User: This site on Desulfovibrio TolA is a long helix, with charged side chains scattered among methionines and alanines, next to a group of strands. How can a minibinder cover such a surface without burying charges unpaired?

Target: MAENKTQDQTPSDDVQKLRTELEAARAETAEARQALQKAEEEQKAAAQEVKTLRKTAAMQAAMEEKRAMHQLRQQEKVLLTINSEPNDSTPVMVSVNGYAYRINRDEPVLVPRAVAEALKLAIMEVPQVKRDPNGQERTVFRHVNRFSFSVETPTENDQAEDA

Starting binder: GLEEKKRVYRALKEIAEAILEAYEREAPESLRAMRILREIIELIDEDLDEEEDEESDEDFNTFASYVADFLIANIEDIEEDRRNQERYRRRR

Predicted starting complex, target first:
């Protein structure tokens, strides 16, 4: 019955080795947990910084939009009437400083002068037959406005007369 | 506190959404203003979903004040456009 006691004295040394290995594993686990916690804190901080940058960008865009709106609002207004074309009576899109205006045809619309100037810059070439002093005919190309439109100075009743 | 910031954000969001709807109805060509409004609404929604108050009071006040000023400017522009369009409907 006293067999295997030799093994019990050996386990005292083995127990101490296992205890040492367990303490090392616990230390490594603690270090890994701290590293994970630090990484999570750094990720949260970075995410907040990104959100702050996005808000700053949105505020800058809003300031630029407000300034652009104000500049267009300060321009003198004109009454613009764009005529329909035989095959196109749809609204005309005009872009000024990144703002698009959708202008119905065949009715006067109060727009900043810059909008009417943008329409004047839309040019196309059309053929025209001319007769030389010698009576000889030839085709030349003439520059004409892409759109048929009129511009009028608004009267007091046309602008913001009332409150 | 977090609840007071969320109260302000909800109010700003409601106004921003109303302005966005007015642009969509009356001036859909105002593409840049509408895009900025949508971005602001998205940013506010992200803050409304937060359960911790991670935004400093200074950052909150700065952003909220800029949004309010931008919303006011858009309201003023829409009202001016309405007055101008009302006058043109009466012209003969």
């Amino acid at each position: 019955m006293a067999e295997n006691k030799t093994q019990d004295q050996t386990p005292s040394d083995d127990v101490q080795k296992l205890r040492t290995e367990l303490e090392a594993a616990r230390a490594e686990t603690a270090e890994a947990r701290q590293a994970l916690q630090k990484a999570e804190e750094e990720q949260k901080a970075a995410a907040q910084e990104v959100k702050t940058l996005r808000k700053t960008a949105a505020m800058q865009a809003a300031m630029e939009e407000k300034r652009a709106m104000h500049q267009l609002r300060q321009q003198e207004k004109v009454l613009l009437t764009i005529n329909s074309e035989p095959n196109d009576s749809t609204p005309v899109m005009v872009s000024v400083n990144g703002y698009a205006y959708r202008i119905n045809r065949d009715e006067p619309v109060l727009v900043p002068r810059a909008v009417a100037e943008a329409l004047k810059l839309a040019i196309m070439e059309v053929p025209q037959v001319k007769r030389d002093p010698n009576g000889q005919e030839r085709t030349v190309f003439r520059h004409v406005n892409r759109f048929s439109f009129s511009v009028e100075t608004p009267t007091e009743n046309d602008q913001a007369e009332d409150a | 506190g977090l609840e007071e910031k969320k109260r302000v954000y909800r109010a700003l969001k409601e106004i921003a959404e109303a302005i966005l709807e007015a642009y969509e109805r009356e001036a859909p060509e105002s593409l840049r203003a509408m895009r900025i409004l949508r971005e602001i609404i998205e940013l506010i929604d992200e803050d409304l979903d937060e359960e911790e108050d991670e935004e400093s009071d200074e950052d909150f006040n700065t952003f909220a004040s800029y949004v309010a000023d931008f919303l006011i400017a858009n309201i003023e522009d829409i009202e001016e456009d309405r007055r101008n369009q009302e006058r043109y409907r009466r012209r003969r």

Expert: It has to compensate for the water it displaces by matching oily surfaces and giving polar groups partners. All structures and binding changes discussed here are computed, and none has been checked by measurement. Each round is compared with the current lead, initially your 92-residue starting binder.

User: Does R83L loosen the binder's hold on the target?

Expert: No, the predicted hold is about the same. Neither arginine nor leucine at this position in the binder's third helix makes a lasting target contact, so there is probably little to lose. The starting design remains the current lead.

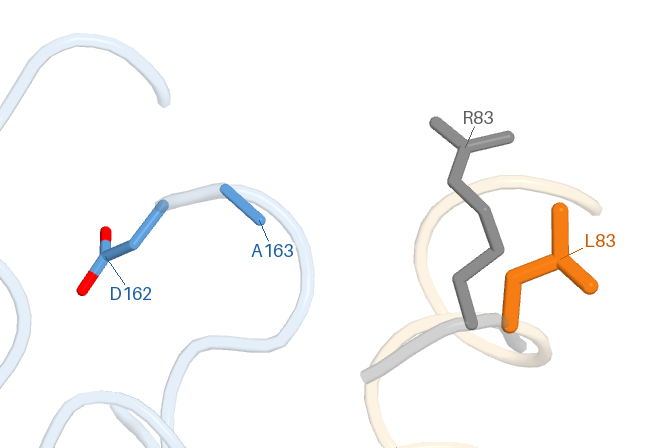
R83L is shown with the old side chain in gray, the new one in orange, and target Asp162 and Ala163 in blue. Throughout, dashed lines are the polar contacts of just the one model drawn; the text counts only contacts that most of the models share.

User: Would you call L43A a stronger or weaker binder?

Expert: Weaker, by prediction, so it is set aside. Leu43, in the binder's second helix, rests against target Arg54 and Lys55, whose charged tips sit on long hydrocarbon stems. Alanine may be too short to cover those stems, though the variant has no reliable modelled placement to show this.

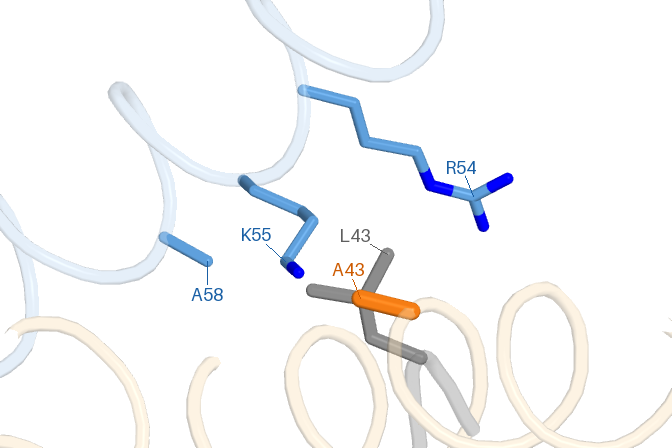
L43A is shown with target Arg54, Lys55 and Ala58.

User: Does F63Q hurt binding?

Expert: Yes, it is predicted to hurt, and the phenylalanine stays. Binder Phe63 reaches from the third helix to target Lys55 and Met59. Polar glutamine is probably a poor substitute for a broad oily ring there, but its own contacts are too uncertain to describe.

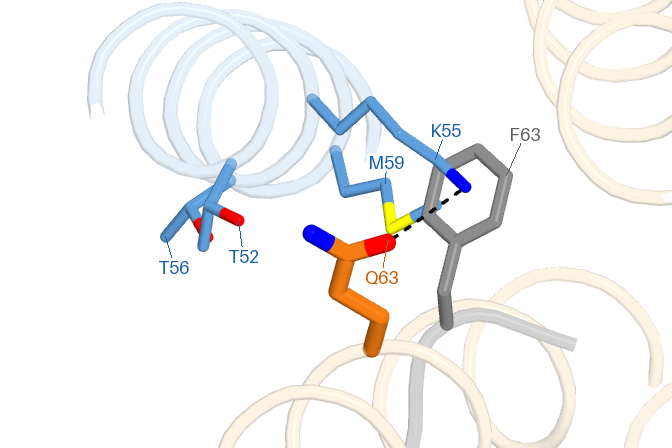
F63Q is shown with target Thr52, Lys55, Thr56 and Met59.

User: Would R83K outcompete the current lead?

Expert: Plausibly not; the predictions look evenly matched. Binder Lys83 forms a salt bridge to target Glu161, where arginine had no steady partner, and some contacts shift elsewhere. An exposed ion pair may add little because water already serves both charges well. The mutation is not kept.

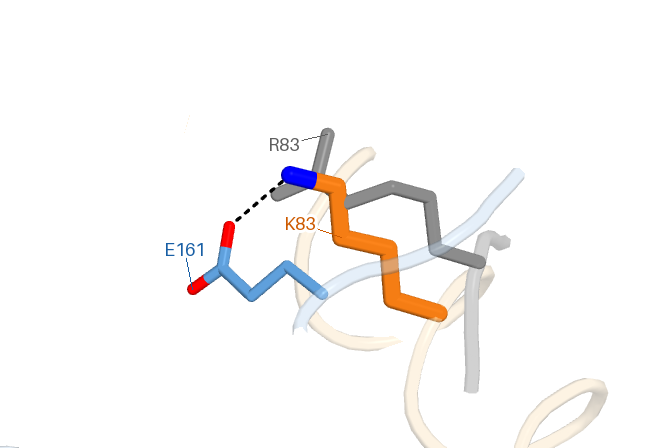
R83K is shown with target Glu161, the old binder overlaid on the new pose.

User: Say Y88L goes in. Gain, loss or no real change?

Expert: No real change is predicted. Near the end of the third helix, binder Tyr88 touches target Leu79, while leucine touches target Val109 instead. One hydrophobic contact seems to stand in for another, and Tyr88 stays.

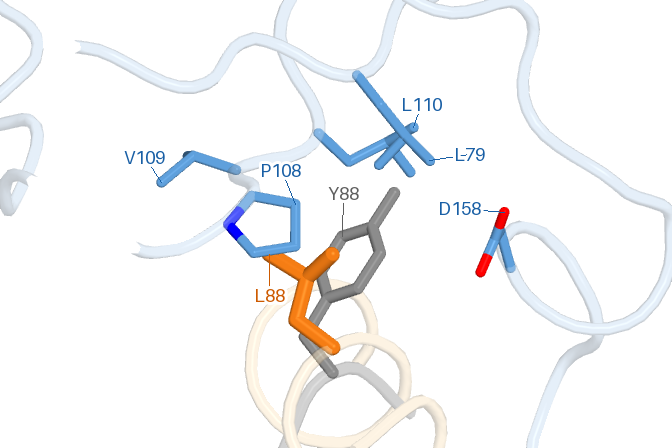
Y88L is shown with target Leu79, Pro108, Val109 and Leu110.

User: Do E39R and D59P together reduce the hold?

Expert: Yes, the predicted hold is reduced, and both are dropped. Binder Glu39, in the second helix, pairs with target Arg54, so arginine could turn attraction into repulsion. Binder Asp59 only grazes target Thr52, but proline might disturb the third helix. The variant cannot be placed with confidence, and neither mutation can be blamed alone.

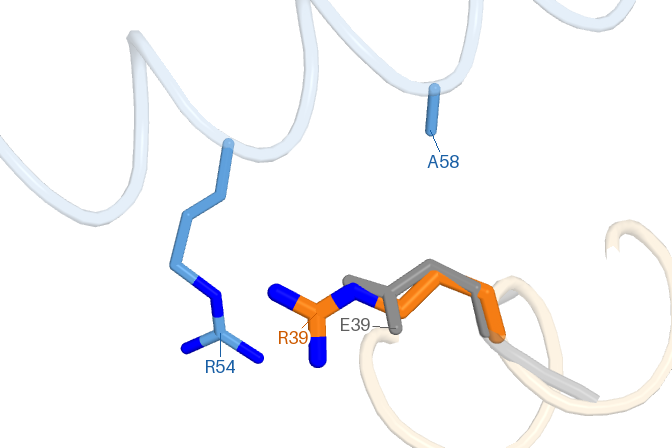
E39R is shown with target Arg54 and Ala58, the variant overlaid on the earlier design's pose.

User: With L43E, is the result stronger or weaker?

Expert: Weaker in the prediction, so binder Leu43 stays. Glutamate might seem a natural partner for target Arg54 and Lys55, yet no dependable bound arrangement emerges. Taken with the alanine result, this suggests that nonpolar bulk against their stems matters more here than opposite charge.

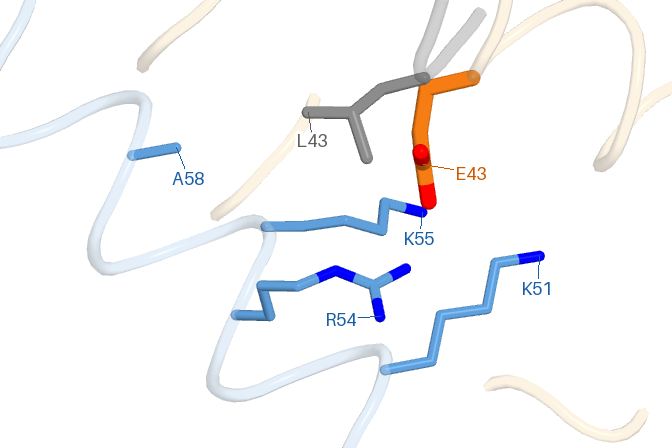
L43E is shown with target Lys51, Arg54, Lys55 and Ala58.

User: Does D77F hurt binding?

Expert: No, it is predicted to help greatly, and this variant becomes the current lead. Asp77, in the binder's third helix, lies against target Met69 and forms a salt bridge with target Arg73. Phenylalanine gives up that bridge and meets target Tyr99 and Tyr101 on a strand. Burying a ring against these aromatics plausibly outweighs the lost ion pair.

Elsewhere, binder Pro28 now touches target Met93, binder Ser30 hydrogen-bonds to the backbone of target Ala100, and binder Glu54 pairs with target Lys44.

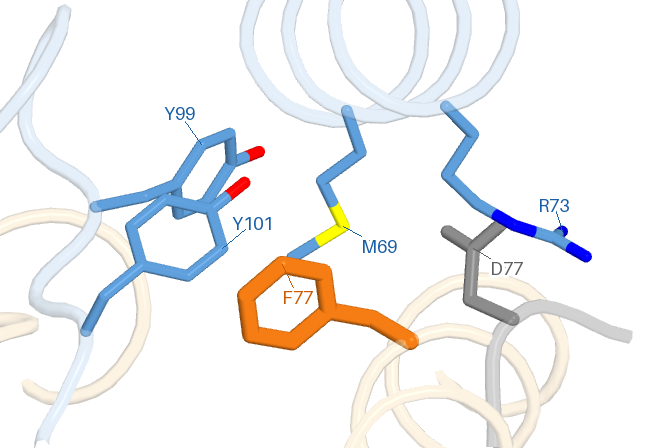
D77F is shown with target Met69, Arg73, Tyr99 and Tyr101.

User: Would an R25E variant beat the current lead to the target?

Expert: Probably not; their computed binding is comparable. Arg25, in the binder's first helix, only brushes target Arg102, and glutamate finds no stable partner. The position seems too peripheral for charge reversal to matter, so the current lead stands.

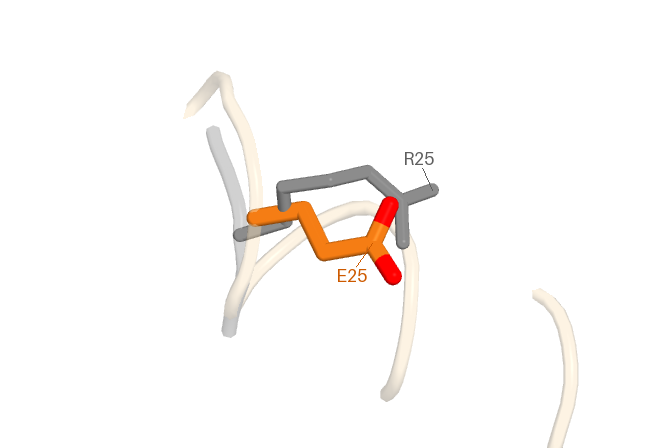
R25E is shown with the old binder overlaid on the new pose and no target residue near enough to draw.

User: Suppose N84E is added. Gain, loss or neither?

Expert: A predicted gain, and it joins D77F in the current lead. Binder Asn84, in the third helix, leans on target Leu110 and hydrogen-bonds to its backbone. Glutamate keeps the packing and trades that bond for a salt bridge to target Lys77, which may explain the gain.

The binder's short strand also adjusts and may contribute: its Pro28 moves to target Tyr101, its Glu29 pairs backbone to backbone with target Ala100, and its Ser30 switches to target Glu65.

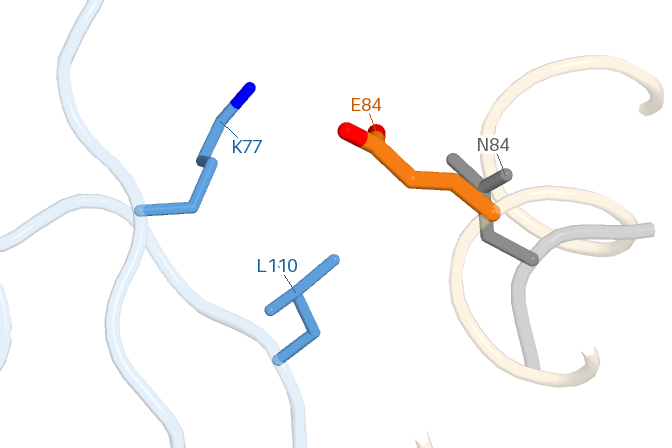
N84E is shown with target Lys77 and Leu110, the old binder overlaid on the new pose.

User: Does combining D47Q with Q85G weaken the hold?

Expert: Yes, the predicted hold is far weaker, and neither is carried forward. Binder Asp47, in the second helix, forms salt bridges with target Lys51 and Lys55, which neutral glutamine scarcely touches. Binder Gln85 packs against target Leu110 and hydrogen-bonds to its backbone; glycine loses both interactions and may loosen the third helix. Either loss could matter, and this round cannot separate them.

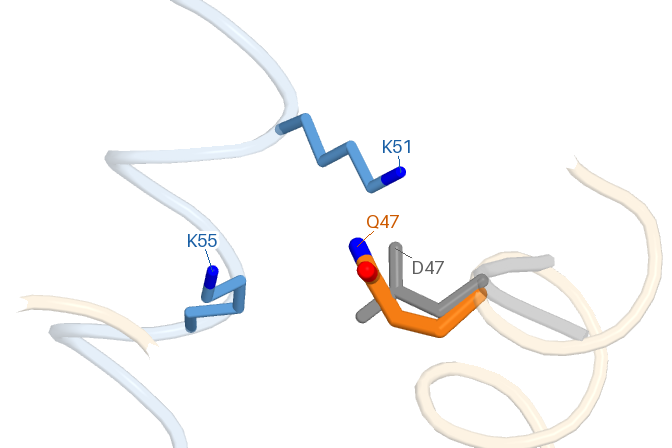
D47Q is shown with target Lys51 and Lys55, the old binder overlaid on the new pose.

User: If R25E is made now, with N84E in place, is the binder stronger or weaker?

Expert: Neither; predicted binding is comparable to before. Binder position 25 has no persistent target contact with either charge, and the arginine stays.

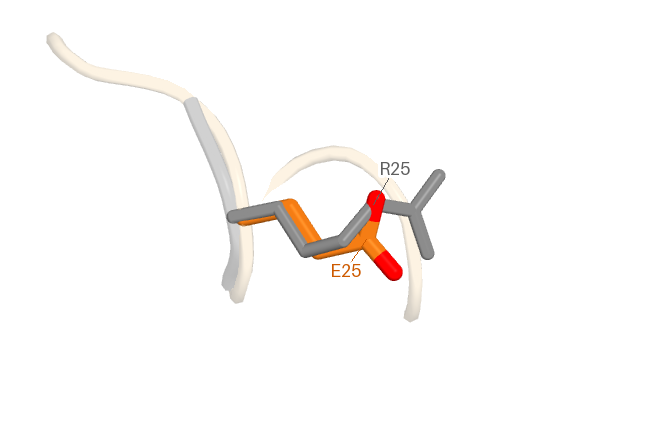
R25E is shown with no target residue near enough to draw.

User: Do P28V and E80D together hurt binding?

Expert: No, they are predicted to help, and both enter the current lead. In the binder's strand, valine touches target Tyr101 just as proline does. In its third helix, the shorter Asp80 keeps glutamate's packing and salt bridge with target Arg73. These unchanged partners do not explain the gain.

Near the strand, however, binder Glu26 and Ala27 gain backbone hydrogen bonds with target Arg102. Valine suits extended backbones better than proline and may allow longer pairing, but neither mutation is tested alone.

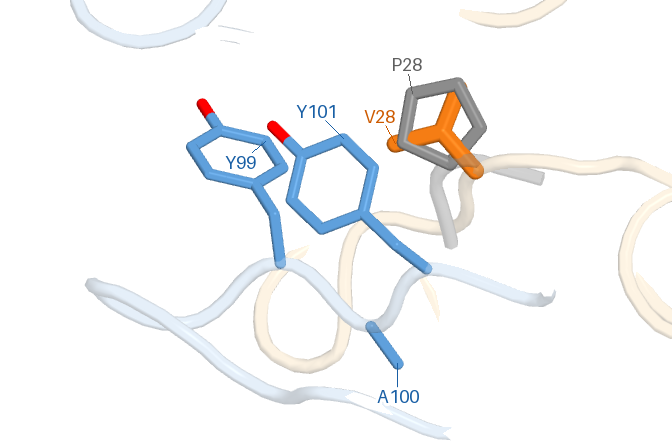
P28V is shown with target Tyr99, Ala100 and Tyr101.

User: Would Y66S outcompete the current lead?

Expert: Plausibly not; they are predicted to be about even. Binder Tyr66, in the third helix, covers target Met59 and Met63, whereas serine reaches only the former. The lost contact apparently contributes little, and the current lead is unchanged.

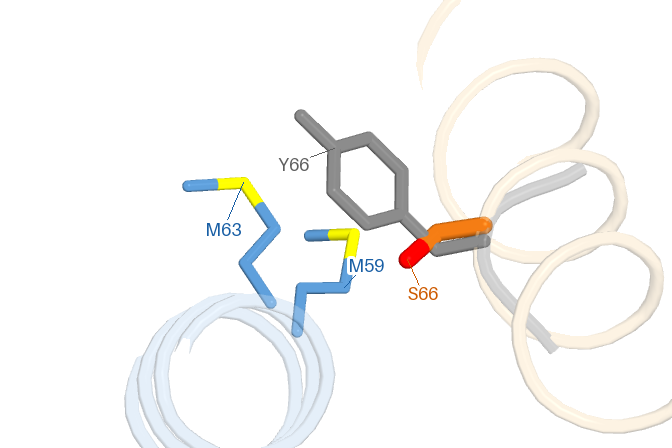
Y66S is shown with target Met59 and Met63.

User: Say V28I is built in. Gain, loss or no real change?

Expert: No real change in computed binding, so binder Val28 stays. Isoleucine keeps the contact with target Tyr101 and also reaches target Tyr99. Both side chains are branched, oily and comfortable in strands, so valine may already supply what is useful.

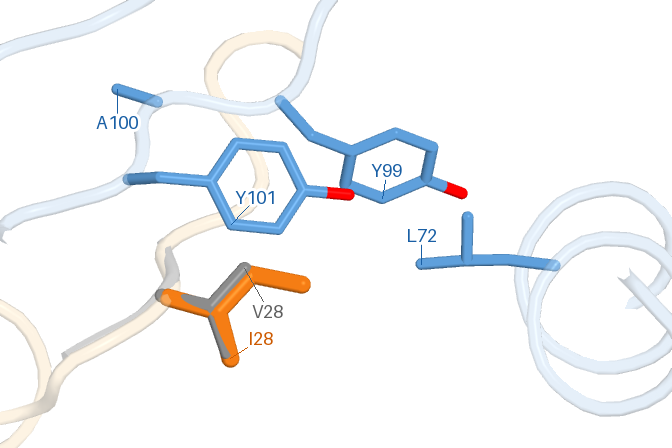
V28I is shown with target Leu72, Tyr99, Ala100 and Tyr101.

User: Does L43Y reduce the binder's hold?

Expert: No, the modelled hold is essentially unaffected, and leucine is retained. Binder Leu43 now lies against target Lys51, Arg54 and Lys55, and tyrosine still covers the latter two. Salt bridges from binder Glu39 and Asp80 disappear without an evident net cost. The ring presumably offers the nonpolar surface that alanine and glutamate lack.

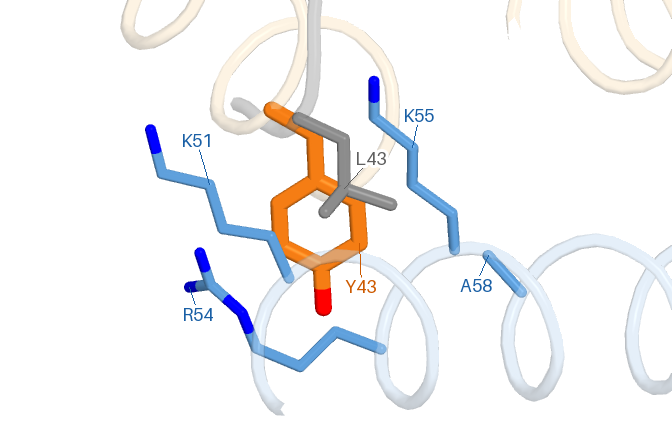
L43Y is shown with target Lys51, Arg54, Lys55 and Ala58.

User: Which design comes out best overall?

Expert: The one carrying P28V, D77F, E80D and N84E, which is predicted to bind far better than the start and has a confidently modelled interface.

Final binder: GLEEKKRVYRALKEIAEAILEAYEREAVESLRAMRILREIIELIDEDLDEEEDEESDEDFNTFASYVADFLIANIEFIEDDRREQERYRRRR

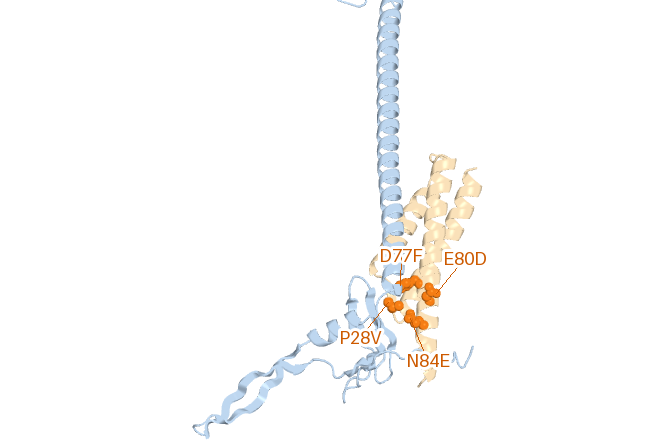
The whole final complex is shown with the target in pale blue, the binder in pale orange, and side chains that differ from the start as orange spheres.

User: What does this target want from a binder?

Expert: The predictions most clearly favor phenylalanine over aspartate at binder position 77, where the ring finally sits among target Met69, Leu72 and Tyr99. They also favor glutamate at 84, facing target Lys77. Valine or isoleucine at binder position 28, in a strand paired with the target's backbone, does well alongside binder Asp80, though their shares are unresolved.

Along the target helix, the predictions favor leucine or tyrosine at binder position 43 and phenylalanine at 63, covering the stems of basic residues and target Met59. Binder acids such as Glu39 and Asp47 meet the charged tips, while farther away binder Gln85 holds target Leu110; these three are tested only in paired mutations. Binder positions 25, 66, 83 and 88 tolerate the substitutions tried.

The predictions argue against alanine or glutamate at 43, glutamine at 63, E39R with D59P, and especially D47Q with Q85G. Near this target's charges, they favor checking whether a binder side chain faces a charged tip or an oily surface before giving it the opposite charge.